The target is a bacterial DUF433 domain-containing protein.

Target sequence: MSTASTTSTTYEHVQIDTQGTPIIAGTTMKIVELVMAQMAHGWSPEELHFQHPYLTLGQIHSALAYYWDHKEELDADIERRWQYAEETRRKAGASPLAAKLRSQGLLS

Starting nanobody (VHH), numbered sequentially along the chain: EVQLVESGGGLVQPGRSLTLSCAASGFTFGGFTLGWYRQAPGKQRELVAAINSIFNRVADSVKGRFTISRDNAKNSIYLQMNSLRPEDTALYYCAAHYFEEFDIYWGQGTQVTVSS

A model of the two together, with the target as the first chain:
């Protein structure tokens, strides 16, 4: 367990990973990943806990608070990451080899 | 098993409208981004629109004419296509990917043909 690989925040259960991504401390769960699931289903924190029993309510509430306090930054980052992935798929699709691999399920 | 089933394609005259539907099964929307892509003959498949819990986006080439929406209860997304032009003629695919993952699931496609 490397303490040099994450950065603490003022939220007890929230750390920043080496890629600059907010995560639930001690896990690989990204804050935005949890929030996107919650928003898609309209879940309360209690229902979110039921769906993710390996998390505590303290972790869940901390993640939600962190997201809402940093919403503009996190939403922009998620869209920027999506744009990068989409551009990468588009460039891969322009290659004849990449197109062949994609049709065979070897590259998405 | 993940499945994406498109419907609503057809032959329409320029200036008319169509609504495409995509029913998803085998997963819930959650952390997925769903979208529409299209491929005209001899051209590369291109993004038309995408939607998730955080944002939606429509390609510049169809902005102002096409709108994407979703219905979480029906596990479905829709593409409203207005003011259709012959250059919109293509096979339209529904697609989904989880979060920032590169791998993408594809539907079989529905044909839209815009012709006089």
């Amino acid at each position: 367990m490397s303490t040099a690989s994450t950065t603490s925040t003022t939220y007890e259960h929230v750390q920043i990973d080496t890629q600059g991504t907010p995560i639930i401390a001690g896990t690989t769960m990204k804050i935005v990943e949890l929030v996107m699931a919650q928003m898609a289903h309209g879940w309360s924190p209690e229902e979110l806990h039921f769906q993710h029993p390996y998390l505590t309510l303290g972790q869940i509430h901390s993640a939600l608070a962190y997201y809402w306090d940093h919403k503009e930054e996190l939403d922009a980052d998620i869209e920027r990451r999506w744009q990068y992935a989409e551009e990468t798929r588009r460039k891969a699709g322009a290659s004849p080899l990449a197109a062949k691999l994609r049709s065979q399920g070897l590259l998405s | 098993e993940v499945q994406l089933v498109e419907s609503g394609g057809g032959l329409v005259q320029p200036g008319r409208s169509l609504t495409l539907s995509c029913a998803a099964s085998g997963f819930t929307f959650g952390g997925f981004t769903l979208g529409w892509y299209r491929q005209a003959p001899g051209k590369q498949r291109e993004l038309v629109a995408a939607i998730n819990s955080i944002f939606n986006r429509v390609a510049d080439s169809v902005k102002g004419r096409f709108t994407i929406s979703r219905d979480n209860a029906k596990n479905s997304i829709y593409l409203q296509m207005n003011s259709l032009r012959p250059e919109d003629t293509a096979l339209y695919y529904c697609a989904a990917h989880y979060f920032e993952e590169f791998d993408i699931y594809w539907g079989q496609g529905t044909q839209v043909t815009v012709s006089s």

All structures and outcomes described here are model predictions, and none is an experimental result.

## Step 1: Ser53→Thr and Asp103→Gly

When Ser53→Thr and Asp103→Gly are applied to the binder, its predicted hold on the target stays about the same. In CDR2, Ser53 lies against target Met36 and Met39 and hydrogen-bonds to the Met36 backbone. Threonine gives up that bond and rests on target Met39 and Ala40. Position 103, in CDR3, has no lasting contact in either form. The starting design remains the current lead.

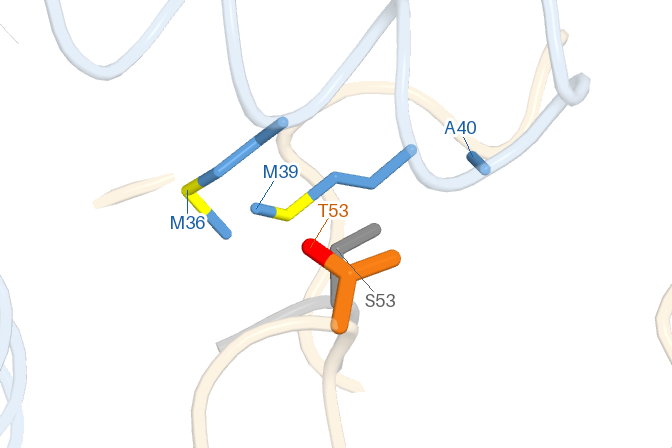
Ser53→Thr beside target Met36, Met39 and Ala40, with the old side chain gray, the new one orange and target residues blue. Each close-up shows one of several predicted models, with close polar atoms joined by dashes; the text follows the consensus of the predictions, so the two can differ.

## Step 2: Ile104→Trp

The Ile104→Trp variant's predicted grip is about as tight as before. In CDR3, isoleucine touches target Arg89, and the larger indole also reaches Ala85 and Glu86. Other contacts rearrange: binder Phe99 trades target Met36 for Arg81, and binder Phe102 loses its backbone hydrogen bond to Arg89. Gains and losses may cancel, and the edit is not kept.

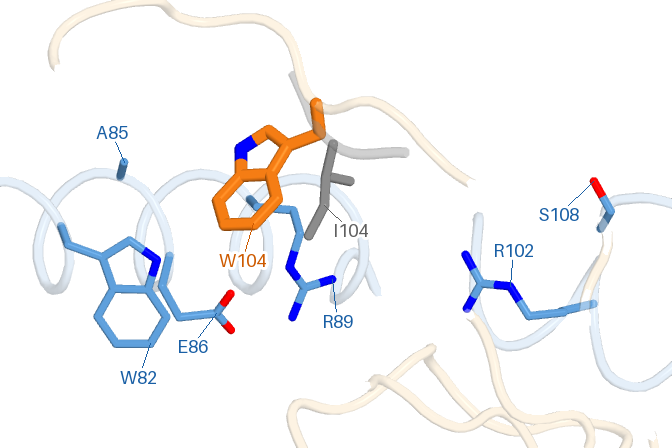
Ile104→Trp with target residues including Ala85, Glu86 and Arg89.

## Step 3: Ser53→Asn and Ile54→Val

With Ser53→Asn and Ile54→Val in place, the binder is predicted to underperform the current lead. Asparagine preserves the hydrogen bond to the backbone of target Met36. Valine, next to it in CDR2, keeps isoleucine's contacts with target Met36 and Asp75 and adds Ile78. These contacts do not explain the decline, and neither edit can be singled out.

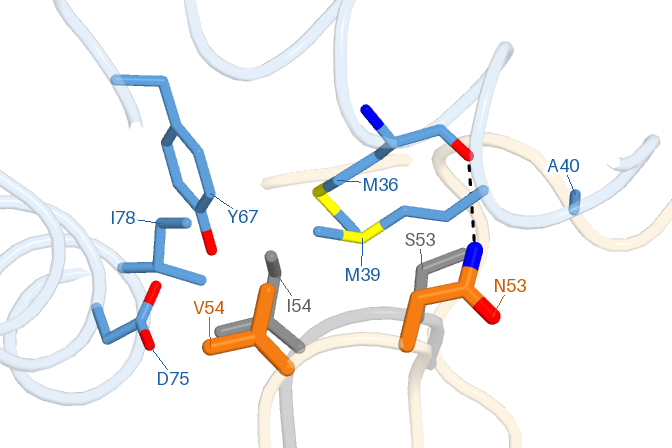
Ser53→Asn and Ile54→Val near target Met36, Met39, Ala40, Asp75 and Ile78.

## Step 4: Gly31→Leu

In the model, Gly31→Leu renders the binder no more or less sticky toward the target. This CDR1 glycine only grazes target Met36, whereas leucine settles against Ala37. Meanwhile, binder Thr28 and Phe99 lose their packing against target His41 and Lys30, respectively. There appears to be room for a hydrophobic side chain here but no net reward, so glycine stays.

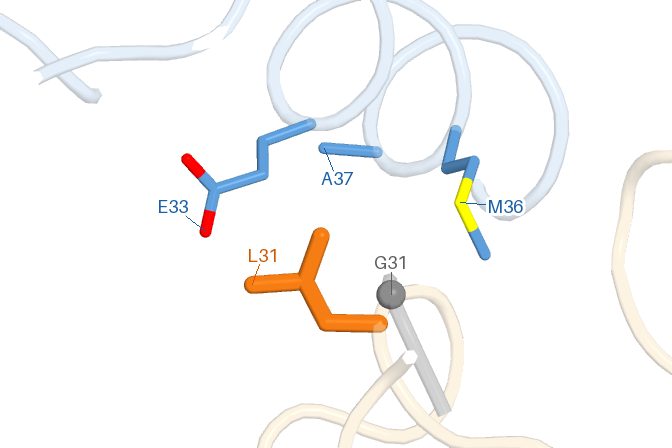
Gly31→Leu beside target Glu33, Met36 and Ala37.

## Step 5: His97→Tyr and Phe99→Gly

When His97→Tyr and Phe99→Gly are applied in CDR3, binding is expected to weaken. Histidine only brushes target Trp82 and Arg89, while tyrosine lies against both and hydrogen-bonds to Trp82. Glycine, however, keeps none of the contacts that the Phe99 ring makes with target Lys30, Val32, Glu33 and Met36. Losing that aromatic cover probably outweighs anything tyrosine adds, although the edits are not separated.

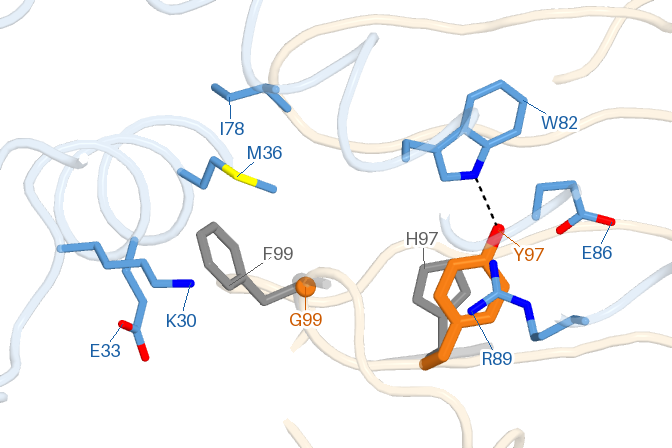
His97→Tyr and Phe99→Gly with target Lys30, Glu33, Met36, Trp82 and Arg89.

## Step 6: Gly31→Ala and Glu100→Lys

The variant carrying Gly31→Ala and Glu100→Lys has a looser predicted grip than the current lead. Alanine, like glycine, hardly reaches the target. In CDR3, Glu100 forms a salt bridge with target Arg81. Lysine pairs with target Glu33 instead, but also brings its positive charge close to target Lys30. Since position 31 tolerates even leucine, this repulsion is the likelier cause.

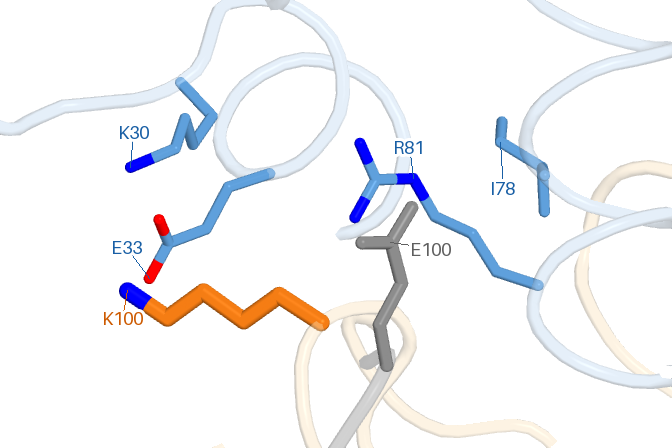
Glu100→Lys among target Lys30, Glu33, Ile78 and Arg81.

## Step 7: Asp103→Ser

With Asp103→Ser in place, the binder roughly matches the current lead in predicted binding. Neither the acid nor the small hydroxyl side chain engages the target steadily, which suggests that the charge at this CDR3 position contributes little. The edit is not carried forward.

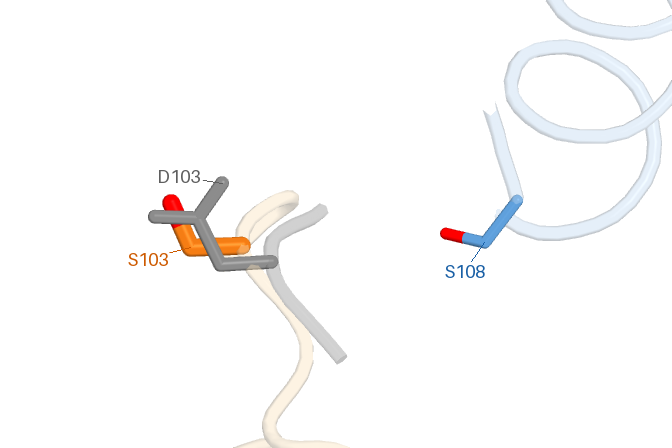
Asp103→Ser shown with target Ser108.

## Step 8: Phe55→Gly and Phe99→Gly

Together, Phe55→Gly and Phe99→Gly are predicted to render the binder far less sticky. In the current lead, Phe55 of CDR2 covers target Ile78, Glu79 and Trp82, while binder Phe99 covers the patch around target Val32 and Met36. Without these rings, the binder cannot be placed reliably. The decline exceeds that of step 5, which also removes Phe99, and so hints that Phe55 matters in its own right.

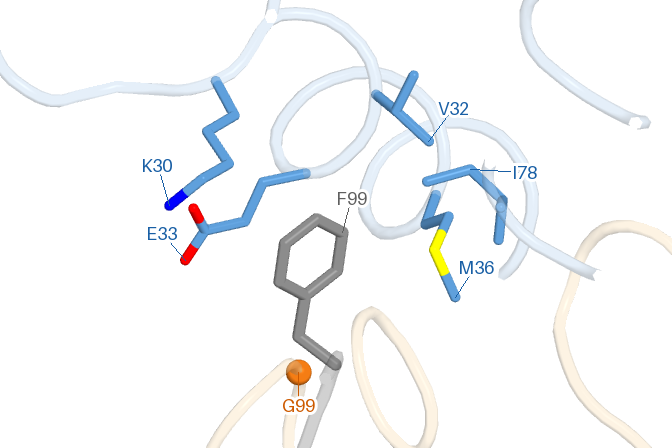
Phe99→Gly, overlaid on the earlier design's pose, with target Lys30, Val32, Glu33 and Met36.

## Step 9: Glu100→Tyr

When Glu100→Tyr is applied, binding is expected to persist essentially unchanged. The salt bridge to target Arg81 disappears, but the ring lies against target Ile78, Arg81 and Trp82, and binder His97 gains a hydrogen bond to Trp82. Packing can apparently replace charge pairing here, consistent with repulsion being the difficulty in step 6. Glutamate is retained.

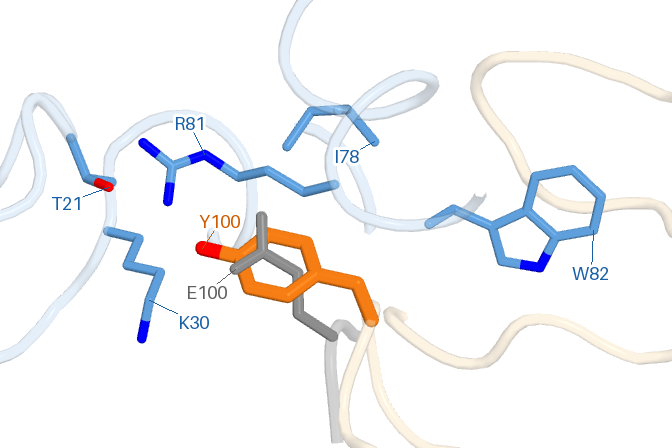
Glu100→Tyr with target Lys30, Ile78, Arg81 and Trp82.

## Step 10: Asp103→Leu

The Asp103→Leu variant's computed grip is neither appreciably tighter nor looser than before. Leucine finds no steady partner on the target, just as aspartate, glycine and serine find none. The interface seems indifferent to this side chain, and the current lead stands.

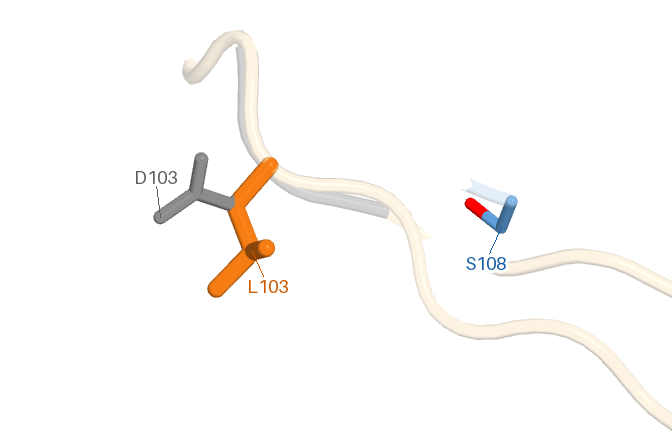
Asp103→Leu shown with target Ser108.

## Step 11: Ile54→Glu and His97→Tyr

With Ile54→Glu and His97→Tyr in place, the binder is predicted to fall far below the current lead. No trustworthy arrangement of the complex emerges, so only the old contacts offer guidance. Binder Ile54 rests on target Met36 and Asp75, where glutamate would put a negative charge beside both a nonpolar side chain and another acid. That mismatch is a plausible cause, but Tyr97 replaces a lightly engaged histidine here and in step 5, and could contribute to both declines.

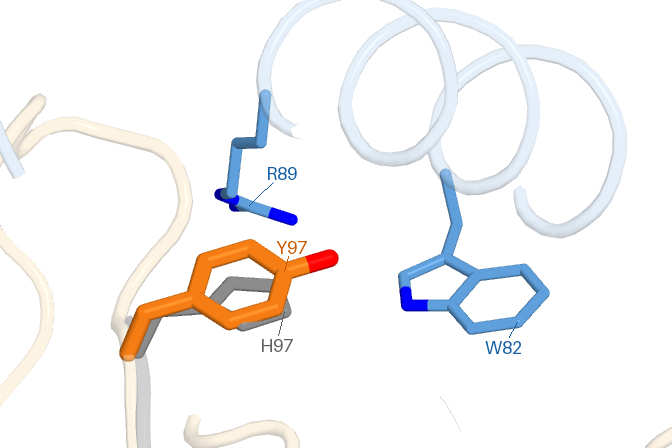
His97→Tyr, overlaid on the earlier design's pose, with target Trp82 and Arg89.

## Step 12: Thr28→Met and Ile104→Tyr

In the model, Thr28→Met and Ile104→Tyr render the binder stickier toward the target. In CDR1, methionine gives up threonine's hydrogen bond to target His41, but still leans on that ring and extends to target Trp43. In CDR3, tyrosine keeps the contact with target Arg89 and adds a hydrogen bond to Glu86, which neither isoleucine nor tryptophan makes.

Elsewhere, binder Thr33, Tyr37 and Phe99 gain packing against target Trp82, Arg89 and Arg81, respectively. The same gains appear in step 2 without net benefit, so the new side chains' own contacts are the more likely explanation, though neither edit can be credited alone. Both are carried forward in the new current lead.

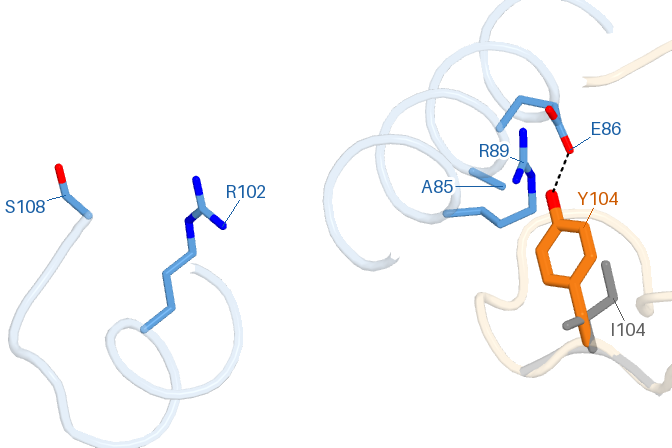
Ile104→Tyr with target residues including Ala85, Glu86 and Arg89.

## Step 13: Phe99→Arg

When Phe99→Arg is applied, binding is expected to weaken sharply. In the current lead, the phenyl ring spans two target helices, touching Val32, Glu33 and Met36 on one and Ile78 and Arg81 on the other. The arginine variant has no reliably modelled position on the target. A charged group probably suits this partly hydrophobic site poorly, especially with target Lys30 and Arg81 nearby.

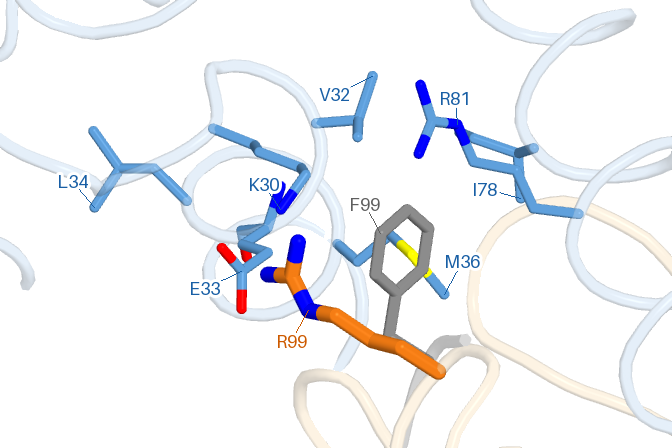
Phe99→Arg, overlaid on the earlier design's pose, with target Lys30, Val32, Glu33, Met36, Ile78 and Arg81.

## Step 14: Ser53→Gly

The Ser53→Gly variant's predicted grip is tighter than before. Serine hydrogen-bonds to the backbone of target Met36 and lies against Met36, Met39 and Ala40, all of which glycine only skims. However, binder framework residue Arg70 now meets target Ala40, and binder Phe99 exchanges target Ile78 for Lys30.

The local losses do not explain the gain. Removing the side chain may let CDR2 settle more comfortably against the helix, which would fit the lack of improvement in variants with the larger threonine or asparagine. The edit is kept, and this variant becomes the current lead.

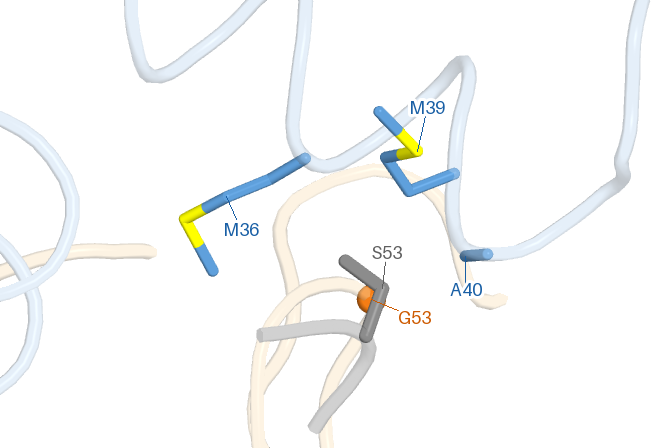
Ser53→Gly beside target Met36, Met39 and Ala40.

## Step 15: Phe55→Arg

With Phe55→Arg in place, the binder is predicted to underperform the current lead by a wide margin. Phenylalanine lies across target Ile78, Glu79 and Trp82, whereas arginine makes no stable contact, even with the acidic Glu79. The binder shifts, parting its Ile54 from target Asp75 and its Phe99 from target Lys30 and Glu33. The ring therefore seems to help hold the whole interface in position.

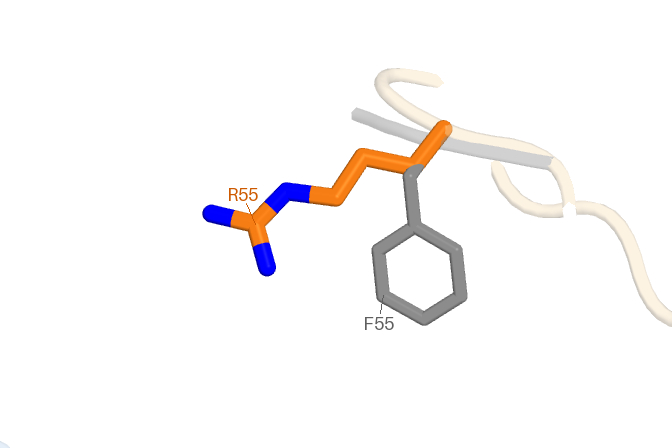
Phe55→Arg, with the old binder overlaid on the new pose and no target residue near enough to draw.

## Step 16: Gly31→Ile and Ile54→Asp

Gly31→Ile and Ile54→Asp together leave the modelled binder far less sticky. In the current lead, Gly31 is only in glancing contact, while Ile54 nestles among target Met36, Met39, Asp75 and Ile78. The variant's placement is too uncertain to interpret. As in step 11, an acid in this largely nonpolar pocket is the main suspect, although a branched residue at position 31 may also carry a cost.

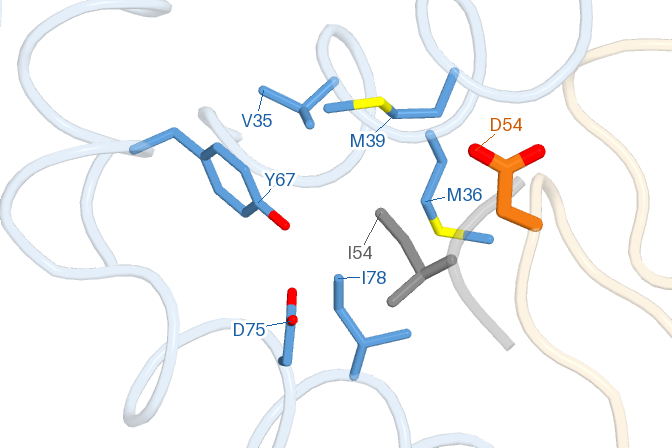
Ile54→Asp, overlaid on the earlier design's pose, with target Met36, Met39, Asp75 and Ile78.

## Step 17: Asn52→Arg

When Asn52→Arg is applied, predicted binding weakens greatly. The compact CDR2 asparagine sits against target Met36, and with arginine there the model finds no dependable complex. Binder Ile54 and Phe99 touch the same methionine, so a long, charged side chain may lack both room and access to water.

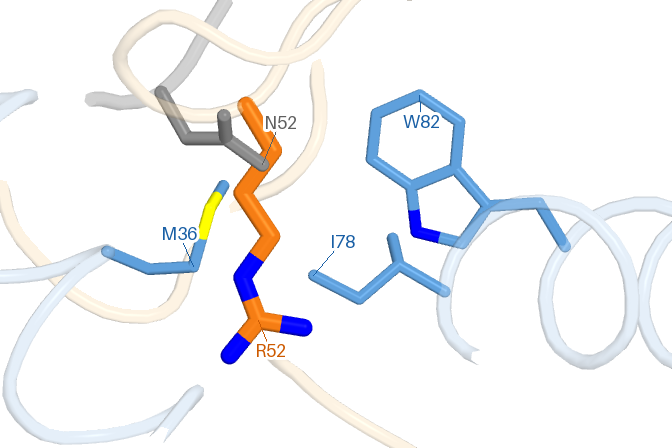
Asn52→Arg with target Met36, Ile78 and Trp82.

## Step 18: Phe55→Tyr

The Phe55→Tyr variant's computed grip is looser than the current lead's. Tyrosine touches the same target residues as phenylalanine, namely Ile78, Glu79 and Trp82, so the contacts do not account for the difference. One possibility is a penalty for partly burying the added hydroxyl. Phenylalanine is retained.

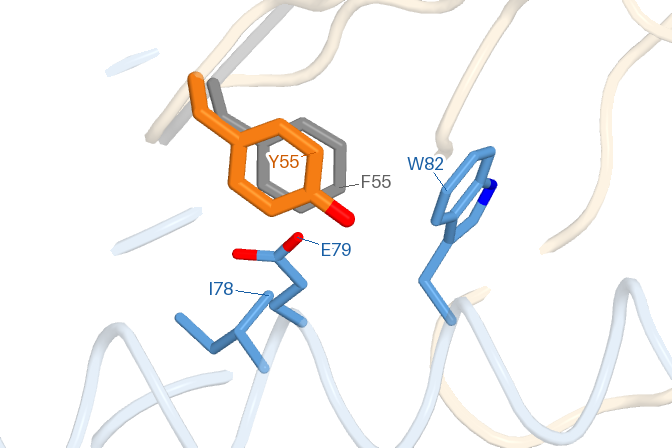
Phe55→Tyr beside target Ile78, Glu79 and Trp82.

## What the target asks of a binder

The best design overall is that of step 14. It carries Thr28→Met, Ser53→Gly and Ile104→Tyr, has a confidently modelled interface and is predicted to bind better than the starting nanobody.

Final sequence: EVQLVESGGGLVQPGRSLTLSCAASGFMFGGFTLGWYRQAPGKQRELVAAINGIFNRVADSVKGRFTISRDNAKNSIYLQMNSLRPEDTALYYCAAHYFEEFDYYWGQGTQVTVSS

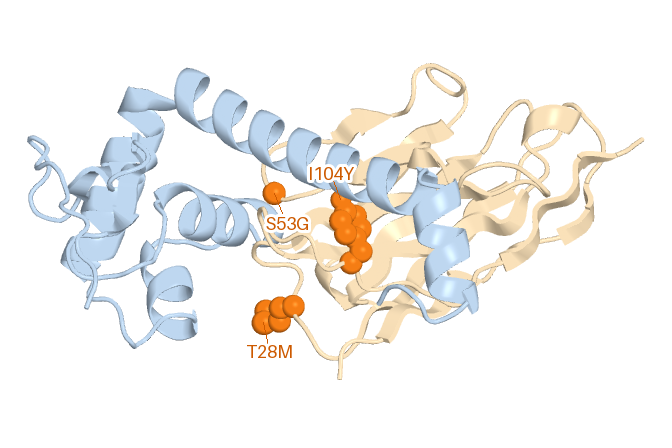
The whole final complex, with the target pale blue, the binder pale orange and side chains that differ from the start as orange spheres.

The predictions favor a hydrophobic core in which binder Ile54, Phe55 and Phe99 cover the target helices around Met36, Ile78 and Trp82. Phenylalanine is the best residue tried at binder positions 55 and 99, and even tyrosine falls short at 55. The case for a nonpolar residue at 54 rests on paired edits. Beside this core, compact binder residues are preferred, with asparagine at 52 and glycine at 53.

Around the core, the predictions favor binder Met28 against target His41 and Trp43, in combination with binder Tyr104 against target Glu86 and Arg89. Binder position 100 accepts either an acid or an aromatic ring facing target Arg81, position 31 tolerates leucine, and position 103 appears free to vary.

The changes to avoid in the binder are arginine at 52, 55 or 99, removal of the core's aromatic rings, and probably acids at 54 and lysine at 100. Overall, the predictions favor keeping the core uncharged and closely fitted, with hydrogen bonds and salt bridges arranged around it.